Mutating a minibinder against a bacterial nucleotidyltransferase domain-containing protein

The target is a nucleotidyltransferase domain-containing protein from bacteria.

Target sequence: MGESSTSPTIVSRWLQSLPALLRRRHVSAAYLFGSWARGDADALSDVDLIVVAPSTRPFVDRFRDYPELLRSPVGIDLLIYTPEEFSRERRRNRFVRHAVREARRLV

Starting binder: MKEKFKYFLAFPDGKIIETTLEELIKLAEKYPPIIKIERVDGITIVIVGFQDPDDDDDGSPFYPSLN

In silico complex, binder last:
């Protein structure tokens, strides 16, 4: 039961399903960031998501292992890092540092 | 069921051009990429932007903000 005092939107209900979806894919971690994490999103706002999981695919092709994410009712800004890459990018990538600072951890 | 994909490269000035996955992989070897995924009418739209690490102080996903 998510937000008991308000009716869930389609996007909010989708977001509530993400932790279980991602755990079934055995990710190491997942972070929701951006407007949905800050609480200032509207129904058309993109979902912003970092996933940390082992992968042998090129970075830009990793989304193929997560077909459930392709069912999002809105666009997704998606970054899928291996654990080693995530550790490195947290140090050197200002976008990733900002994203993690505001993030809500899902997994 | 078949997943249909279209791949796009985004530039700092807001221009977006259609490209191939193979070209995006080559670019990602040189520059850290940021990816947006959208579904439109059963087609998965993959838009990739790249950051210049020296110019990326505003956190924008497709570009250094001042280039």
């Amino acid at each position: 039961m998510g937000e008991s005092s308000t009716s869930p939107t389609i996007v909010s209900r989708w977001l509530q399903s993400l932790p279980a979806l991602l755990r079934r894919r055995h990710v190491s971690a997942a972070y929701l960031f951006g407007s949905w994490a800050r609480g200032d999103a509207d129904a058309l706002s993109d979902v912003d998501l970092i996933v940390v999981a082992p992968s042998t695919r090129p970075f830009v092709d990793r989304f193929r292992d997560y077909p459930e994410l392709l069912r999002s009712p809105v666009g997704i800004d998606l970054l899928i890092y291996t654990p080693e890459e995530f550790s490195r990018e947290r140090r050197r990538n200002r976008f990733v540092r900002h994203a993690v600072r505001e993030a809500r951890r899902l997994v | 069921m078949k997943e249909k994909f279209k791949y796009f490269l985004a530039f700092p000035d807001g221009k977006i051009i259609e490209t191939t996955l193979e070209e995006l992989i080559k670019l990602a070897e040189k520059y850290p990429p940021i990816i947006k995924i959208e579904r439109v009418d059963g087609i998965t739209i993959v838009i990739v932007g790249f950051q210049d690490p020296d110019d990326d102080d505003d956190g924008s996903p497709f570009y250094p903000s001042l280039n």

All structures and binding outcomes described here are computed predictions, not measurements.

What would you expect from p.Ser60Thr in the starting binder, the first reference, where loop residue Ser60 only grazes target Phe95?

Result: Expect roughly unchanged binding. Thr60 makes no lasting contact, so an extra methyl group seems too little to engage the target ring. The reference stays.

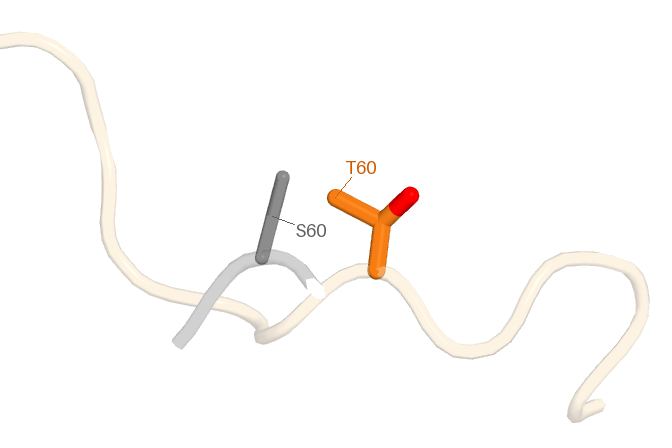
The binder mutation p.Ser60Thr, with the old side chain gray and the new one orange; target residues, blue in close-ups, are too distant to appear here. The close-ups each come from a single predicted structure, whose polar contacts are dashed; a bond that most other predictions lack is treated as absent in the text.

Binder strand residue Ile35 rests against target Phe59 and Val60 and shares a backbone hydrogen bond with target Leu78. Is p.Ile35Val predicted to strengthen or weaken binding?

Result: It is predicted to strengthen it, and this candidate becomes the reference. Val35 keeps the same partners, so the contacts do not explain the gain. Valine retains the branched shape that suits a strand, and may fit more easily for being smaller.

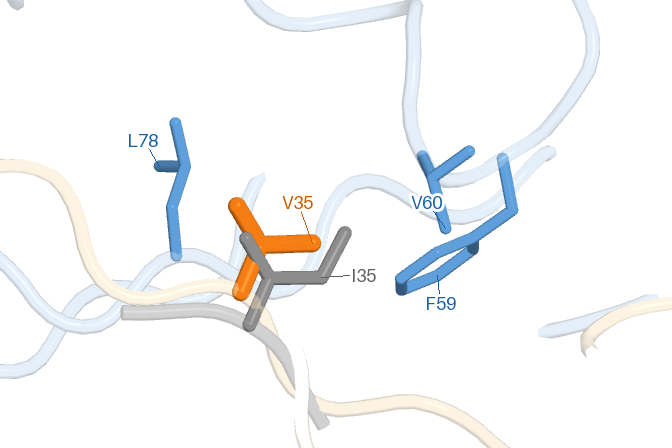
The p.Ile35Val site with target Phe59, Val60 and Leu78.

What is p.Leu24Trp likely to do to binding, given that Leu24, in the binder's helix, only brushes target Val60?

Result: It is predicted to diminish it greatly and is dropped. The candidate cannot be placed on the target with confidence, so its contacts are unknown. The bulky indole may crowd the binder's core or the edge of the interface.

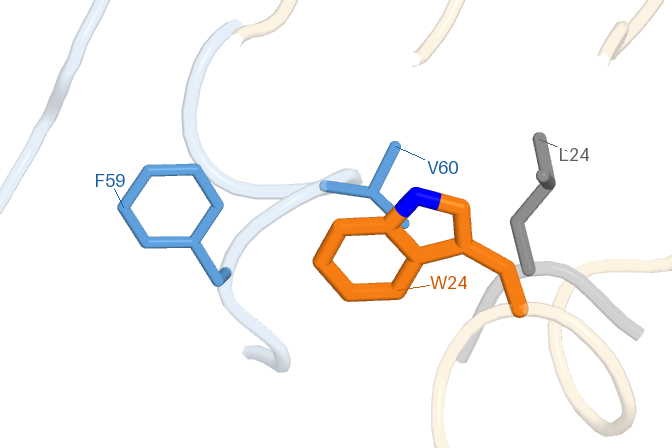
The p.Leu24Trp site with target Phe59 and Val60.

Binder loop residue Asp58 forms a salt bridge with target Arg94. What would you expect from p.Asp58Pro?

Result: Expect about the same binding. Pro58 merely skims target Arg94, and binder Tyr7 loses contact with target Phe63. The salt bridge seems to contribute little, as is common for ion pairs exposed to water. The reference keeps Asp58.

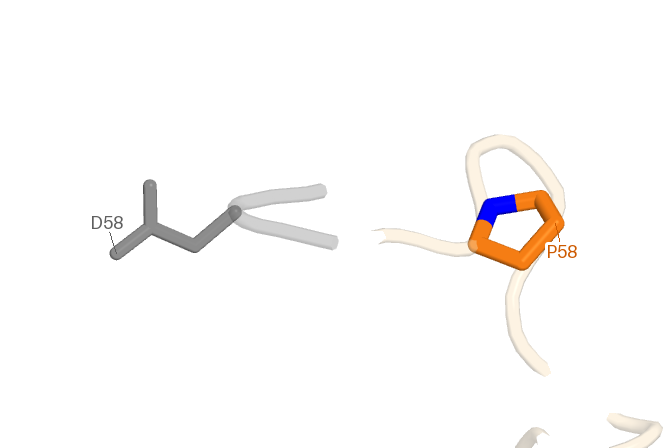
The p.Asp58Pro site, with the old binder laid onto the new pose and no target residue near enough to draw.

In the binder's first strand, Tyr7 lies against target Phe63 and hydrogen-bonds to target Arg64. Is p.Tyr7Ala predicted to strengthen or weaken binding?

Result: It is predicted to weaken it, so Tyr7 stays. Ala7 has no stable contact with the target. Since the previous candidate gives up the Phe63 contact at no evident cost, the loss here may owe more to the hydrogen bond, or to the ring's support of the binder's fold.

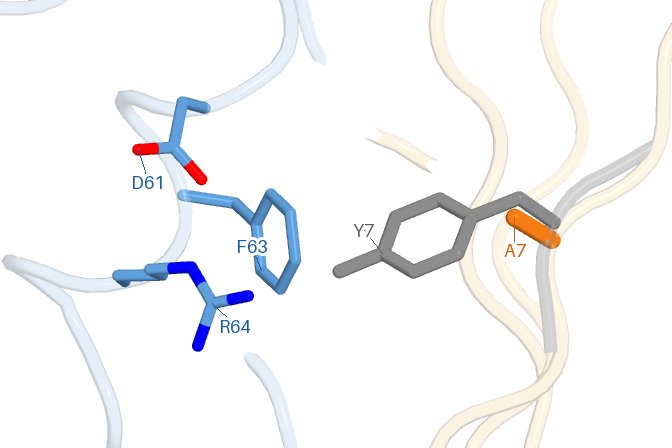
The p.Tyr7Ala site with target Asp61, Phe63 and Arg64.

Binder strand residue Glu38 sits near target Asp46, and both are negatively charged. What is p.Glu38Arg likely to do to binding?

Result: Likely nothing, according to the prediction, and the reference stands. Arg38 lightly touches target Gly75, binder Lys36 gains a salt bridge to target Asp77, and binder Ile37 meets target Leu78. These changes bring no net benefit, which suggests that the original repulsion is mild.

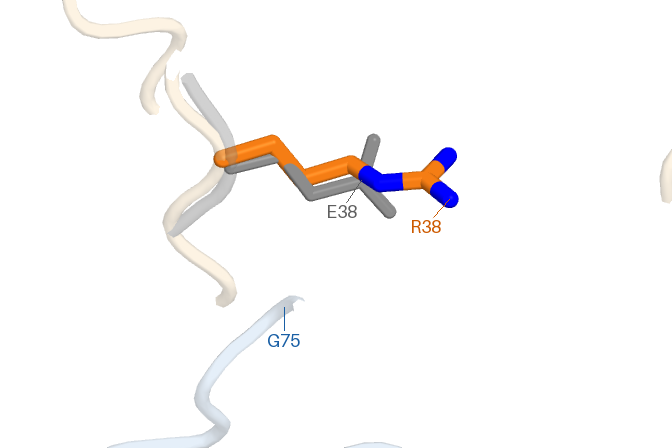
The p.Glu38Arg site with target Gly75.

What would you expect if p.Pro61Ser replaced the binder loop proline that leans on target Phe95?

Result: Expect binding to stay much as it is. Ser61 has no persistent target partner; binder Lys36 comes against target Asp77, while binder Tyr7 leaves target Phe63. The proline's contact appears dispensable, but the mutation is not carried forward.

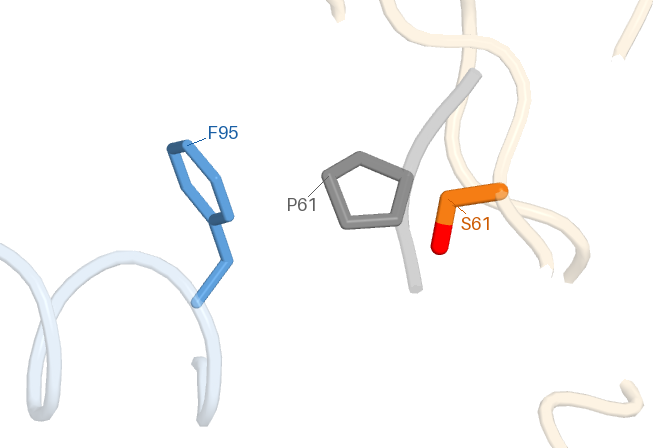
The p.Pro61Ser site with target Phe95.

Is p.Ile25Val, which shortens a binder helix residue in contact with target Pro58, predicted to strengthen or weaken binding?

Result: Neither; predicted binding stays about the same. Val25 still reaches target Pro58, so either branched hydrophobic side chain seems adequate. The reference retains Ile25.

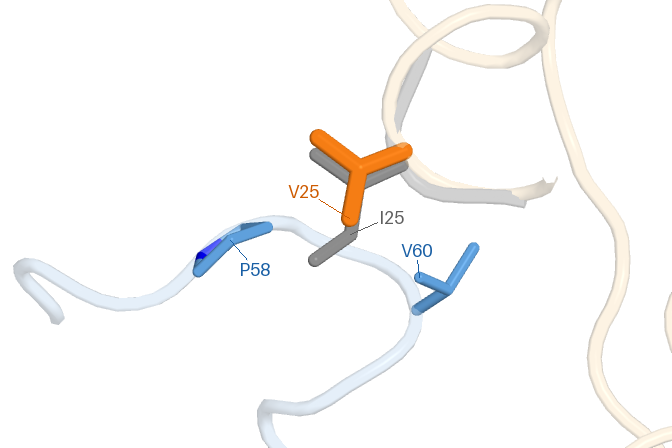
The p.Ile25Val site with target Pro58 and Val60.

Binder Pro33, in the strand that pairs with the target, sits against target Phe59 and Val60. What is p.Pro33Ala likely to do to binding?

Result: It is predicted to enhance it, and the new reference carries Ala33 along with Val35. Ala33 touches only target Phe59, and binder Tyr7 loses contact with target Phe63, so added contact cannot be the reason. Removing the rigid proline ring may let the strand adopt a more comfortable backbone shape.

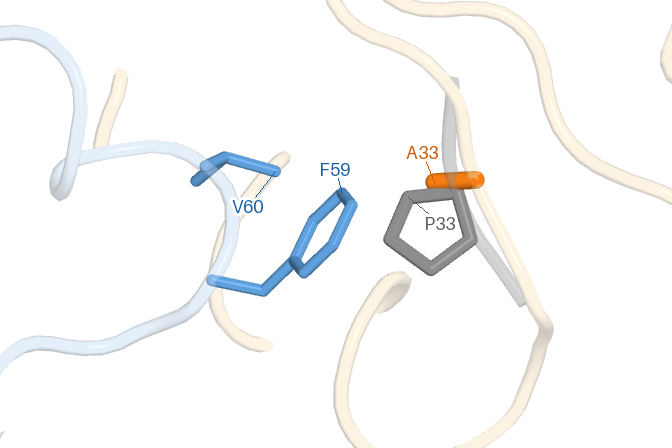
The p.Pro33Ala site with target Phe59 and Val60.

With Ala33 in place, binder Glu38 is still close to the negative charge of target Asp46. What would you expect from p.Glu38Arg in this setting?

Result: Expect little change in binding. Arg38 again grazes target Gly75 and binder Lys36 pairs with target Asp77, while binder Val35 loses touch with target Phe59. The charge at this position seems unimportant in both settings, and Glu38 remains.

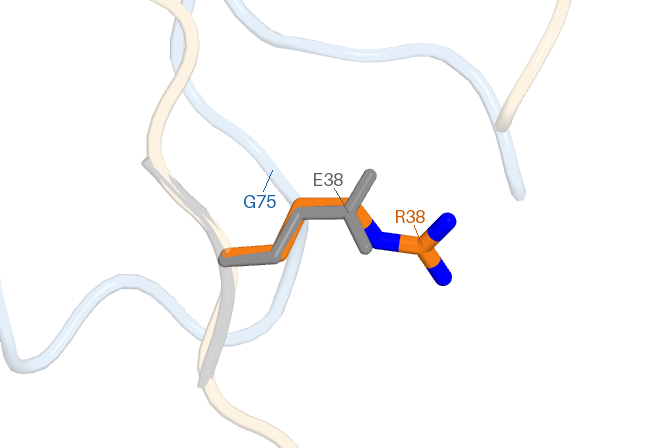
The p.Glu38Arg site in the Ala33 binder, with target Gly75.

Binder loop residue Ser60 still makes only glancing contact with target Phe95. Is p.Ser60Phe predicted to strengthen or weaken binding?

Result: It is predicted to strengthen it, and Phe60 joins Ala33 and Val35 in the reference. The new ring settles against target Phe95, which binder Ile34 no longer touches. Binder Asp58 forms a salt bridge with target Arg94, and binder Tyr63 gains contact with target Phe33 and a hydrogen bond to target Asp48. A large aromatic side chain probably spans a gap that serine and threonine cannot, and may help position the rest of the loop.

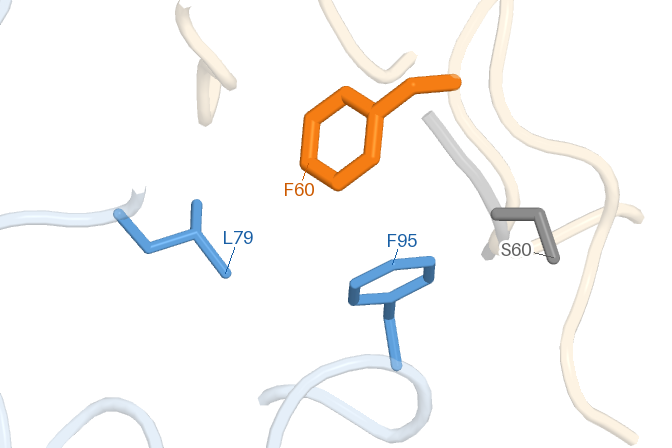
The p.Ser60Phe site with target Leu79 and Phe95, the old binder laid onto the new pose.

Binder Asp58 now lies along target Arg94 as well as pairing with its charge. What is p.Asp58Pro likely to do to binding here?

Result: The prediction is essentially no change, so the reference holds. Pro58 has only a faint contact with target Phe95, and binder Ile34 parts from target Asp77. Even beside Phe60, the salt bridge appears optional.

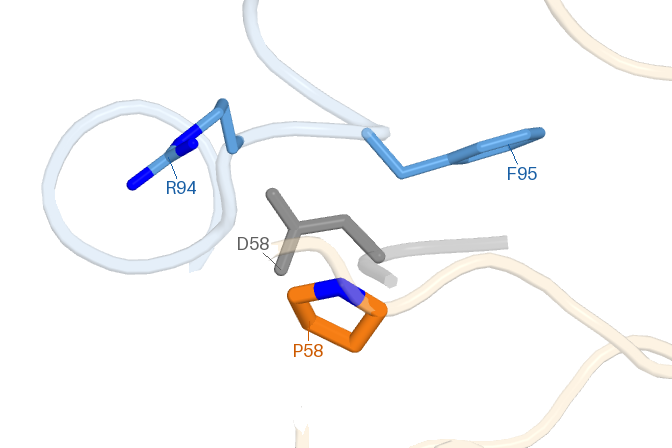
The p.Asp58Pro site with target Arg94 and Phe95.

What would you expect from p.Asp57Asn, which neutralizes a binder loop residue that has no regular target partner?

Result: Expect roughly the same binding. Asn57 does not engage the target either, which probably explains why its charge matters so little. The mutation is not kept.

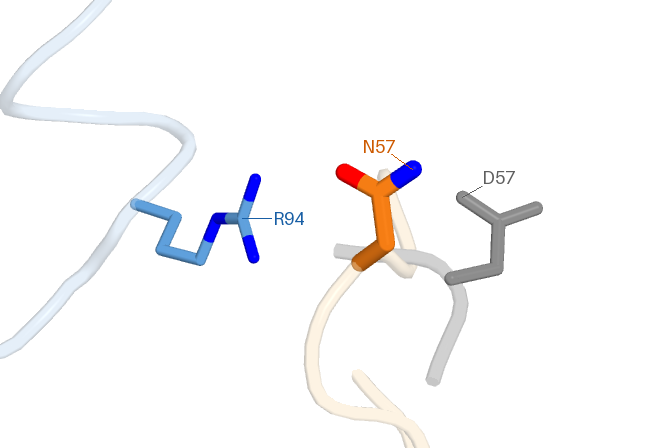
The p.Asp57Asn site with target Arg94.

Binder loop residue Gln51 makes a hydrogen bond to target Asn93. Is p.Gln51Gly predicted to strengthen or weaken binding?

Result: It is predicted to weaken it, and Gln51 is retained. Gly51 has no lasting hold on the target, and binder Tyr63 no longer rests against target Phe33 and Asp48. Losing the hydrogen bond, adding glycine's flexibility, or both may loosen the loop well beyond the mutated position.

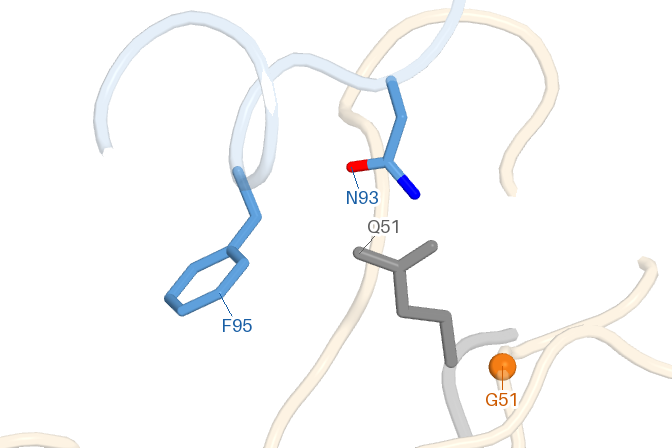
The p.Gln51Gly site with target Asn93 and Phe95.

Ile16, in the binder's second strand, makes no consistent contact with the target. What is p.Ile16Leu likely to do to binding?

Result: No real effect is predicted, and the reference is unchanged. Leu16 also stays off the interface, and the fold presumably tolerates so similar a side chain.

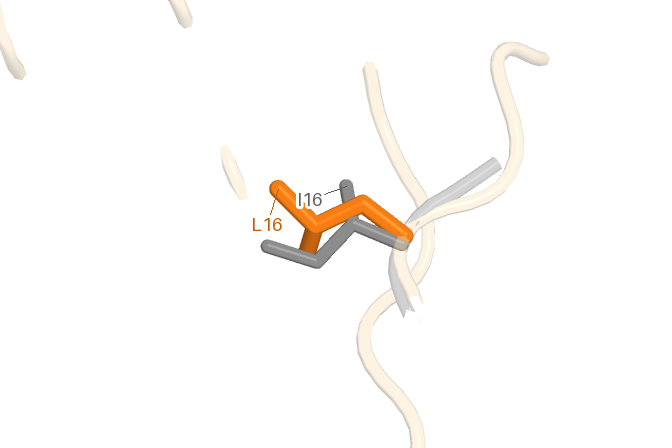
The p.Ile16Leu site, with no target residue near enough to draw.

What would you expect if p.Asp58Leu put a hydrophobic side chain in place of the binder aspartate that contacts target Arg94 and pairs with its charge?

Result: Expect binding close to that of the reference, which keeps Asp58. Leu58 finds no stable target partner. As with proline, giving up the salt bridge has little predicted cost, suggesting that other residues hold the loop in place.

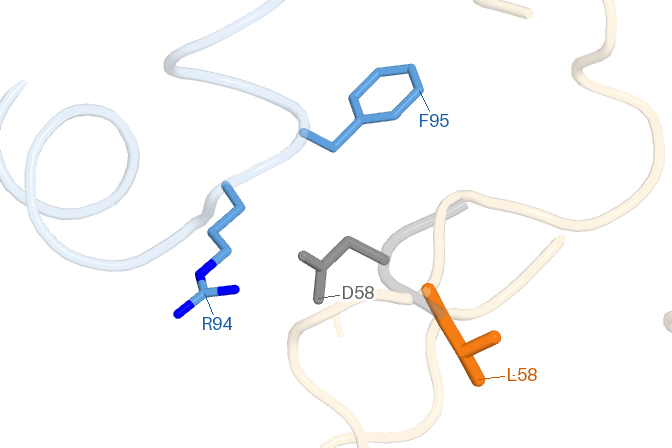
The p.Asp58Leu site with target Arg94 and Phe95.

The best design overall combines p.Pro33Ala, p.Ile35Val and p.Ser60Phe. It is predicted to bind far better than the starting binder, and its interface is modelled with confidence.

Final binder: MKEKFKYFLAFPDGKIIETTLEELIKLAEKYPAIVKIERVDGITIVIVGFQDPDDDDDGFPFYPSLN

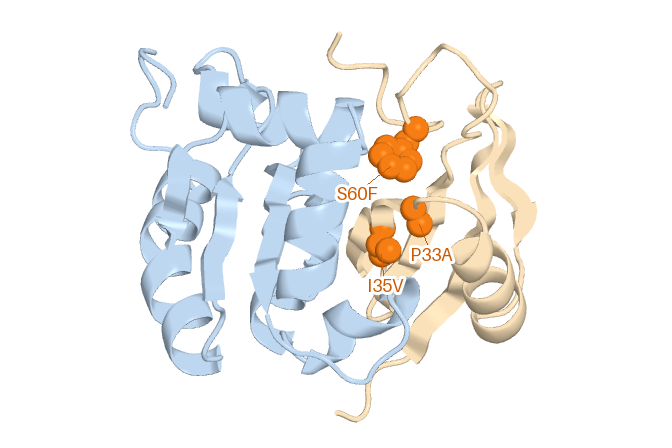
The whole final complex, with the target pale blue, the binder pale orange and the side chains that differ from the start as orange spheres.

The predictions favor a binder that pairs a strand with the target's own, through backbone hydrogen bonds from binder Val35 and Ile37 to target Leu78 and Ile76. Beside target Phe59 and Val60, they prefer compact hydrophobic residues: alanine over proline at binder position 33 and valine over isoleucine at 35. Binder Phe5, Ile37 and Val46 cover target Phe63, and binder Lys36 pairs with target Asp46, although no candidate tests these positions.

They also favor tyrosine at binder position 7 for its hydrogen bond to target Arg64, glutamine at 51 for its bond to target Asn93, and a large aromatic side chain at 60 against target Phe95. The last two go together with binder Tyr63 reaching target Phe33 and Asp48. The changes to avoid, on these predictions, are tryptophan at binder position 24 and stripping the side chains from Tyr7 or Gln51. The charge changes tried at binder positions 38, 57 and 58 offer little predicted gain or loss.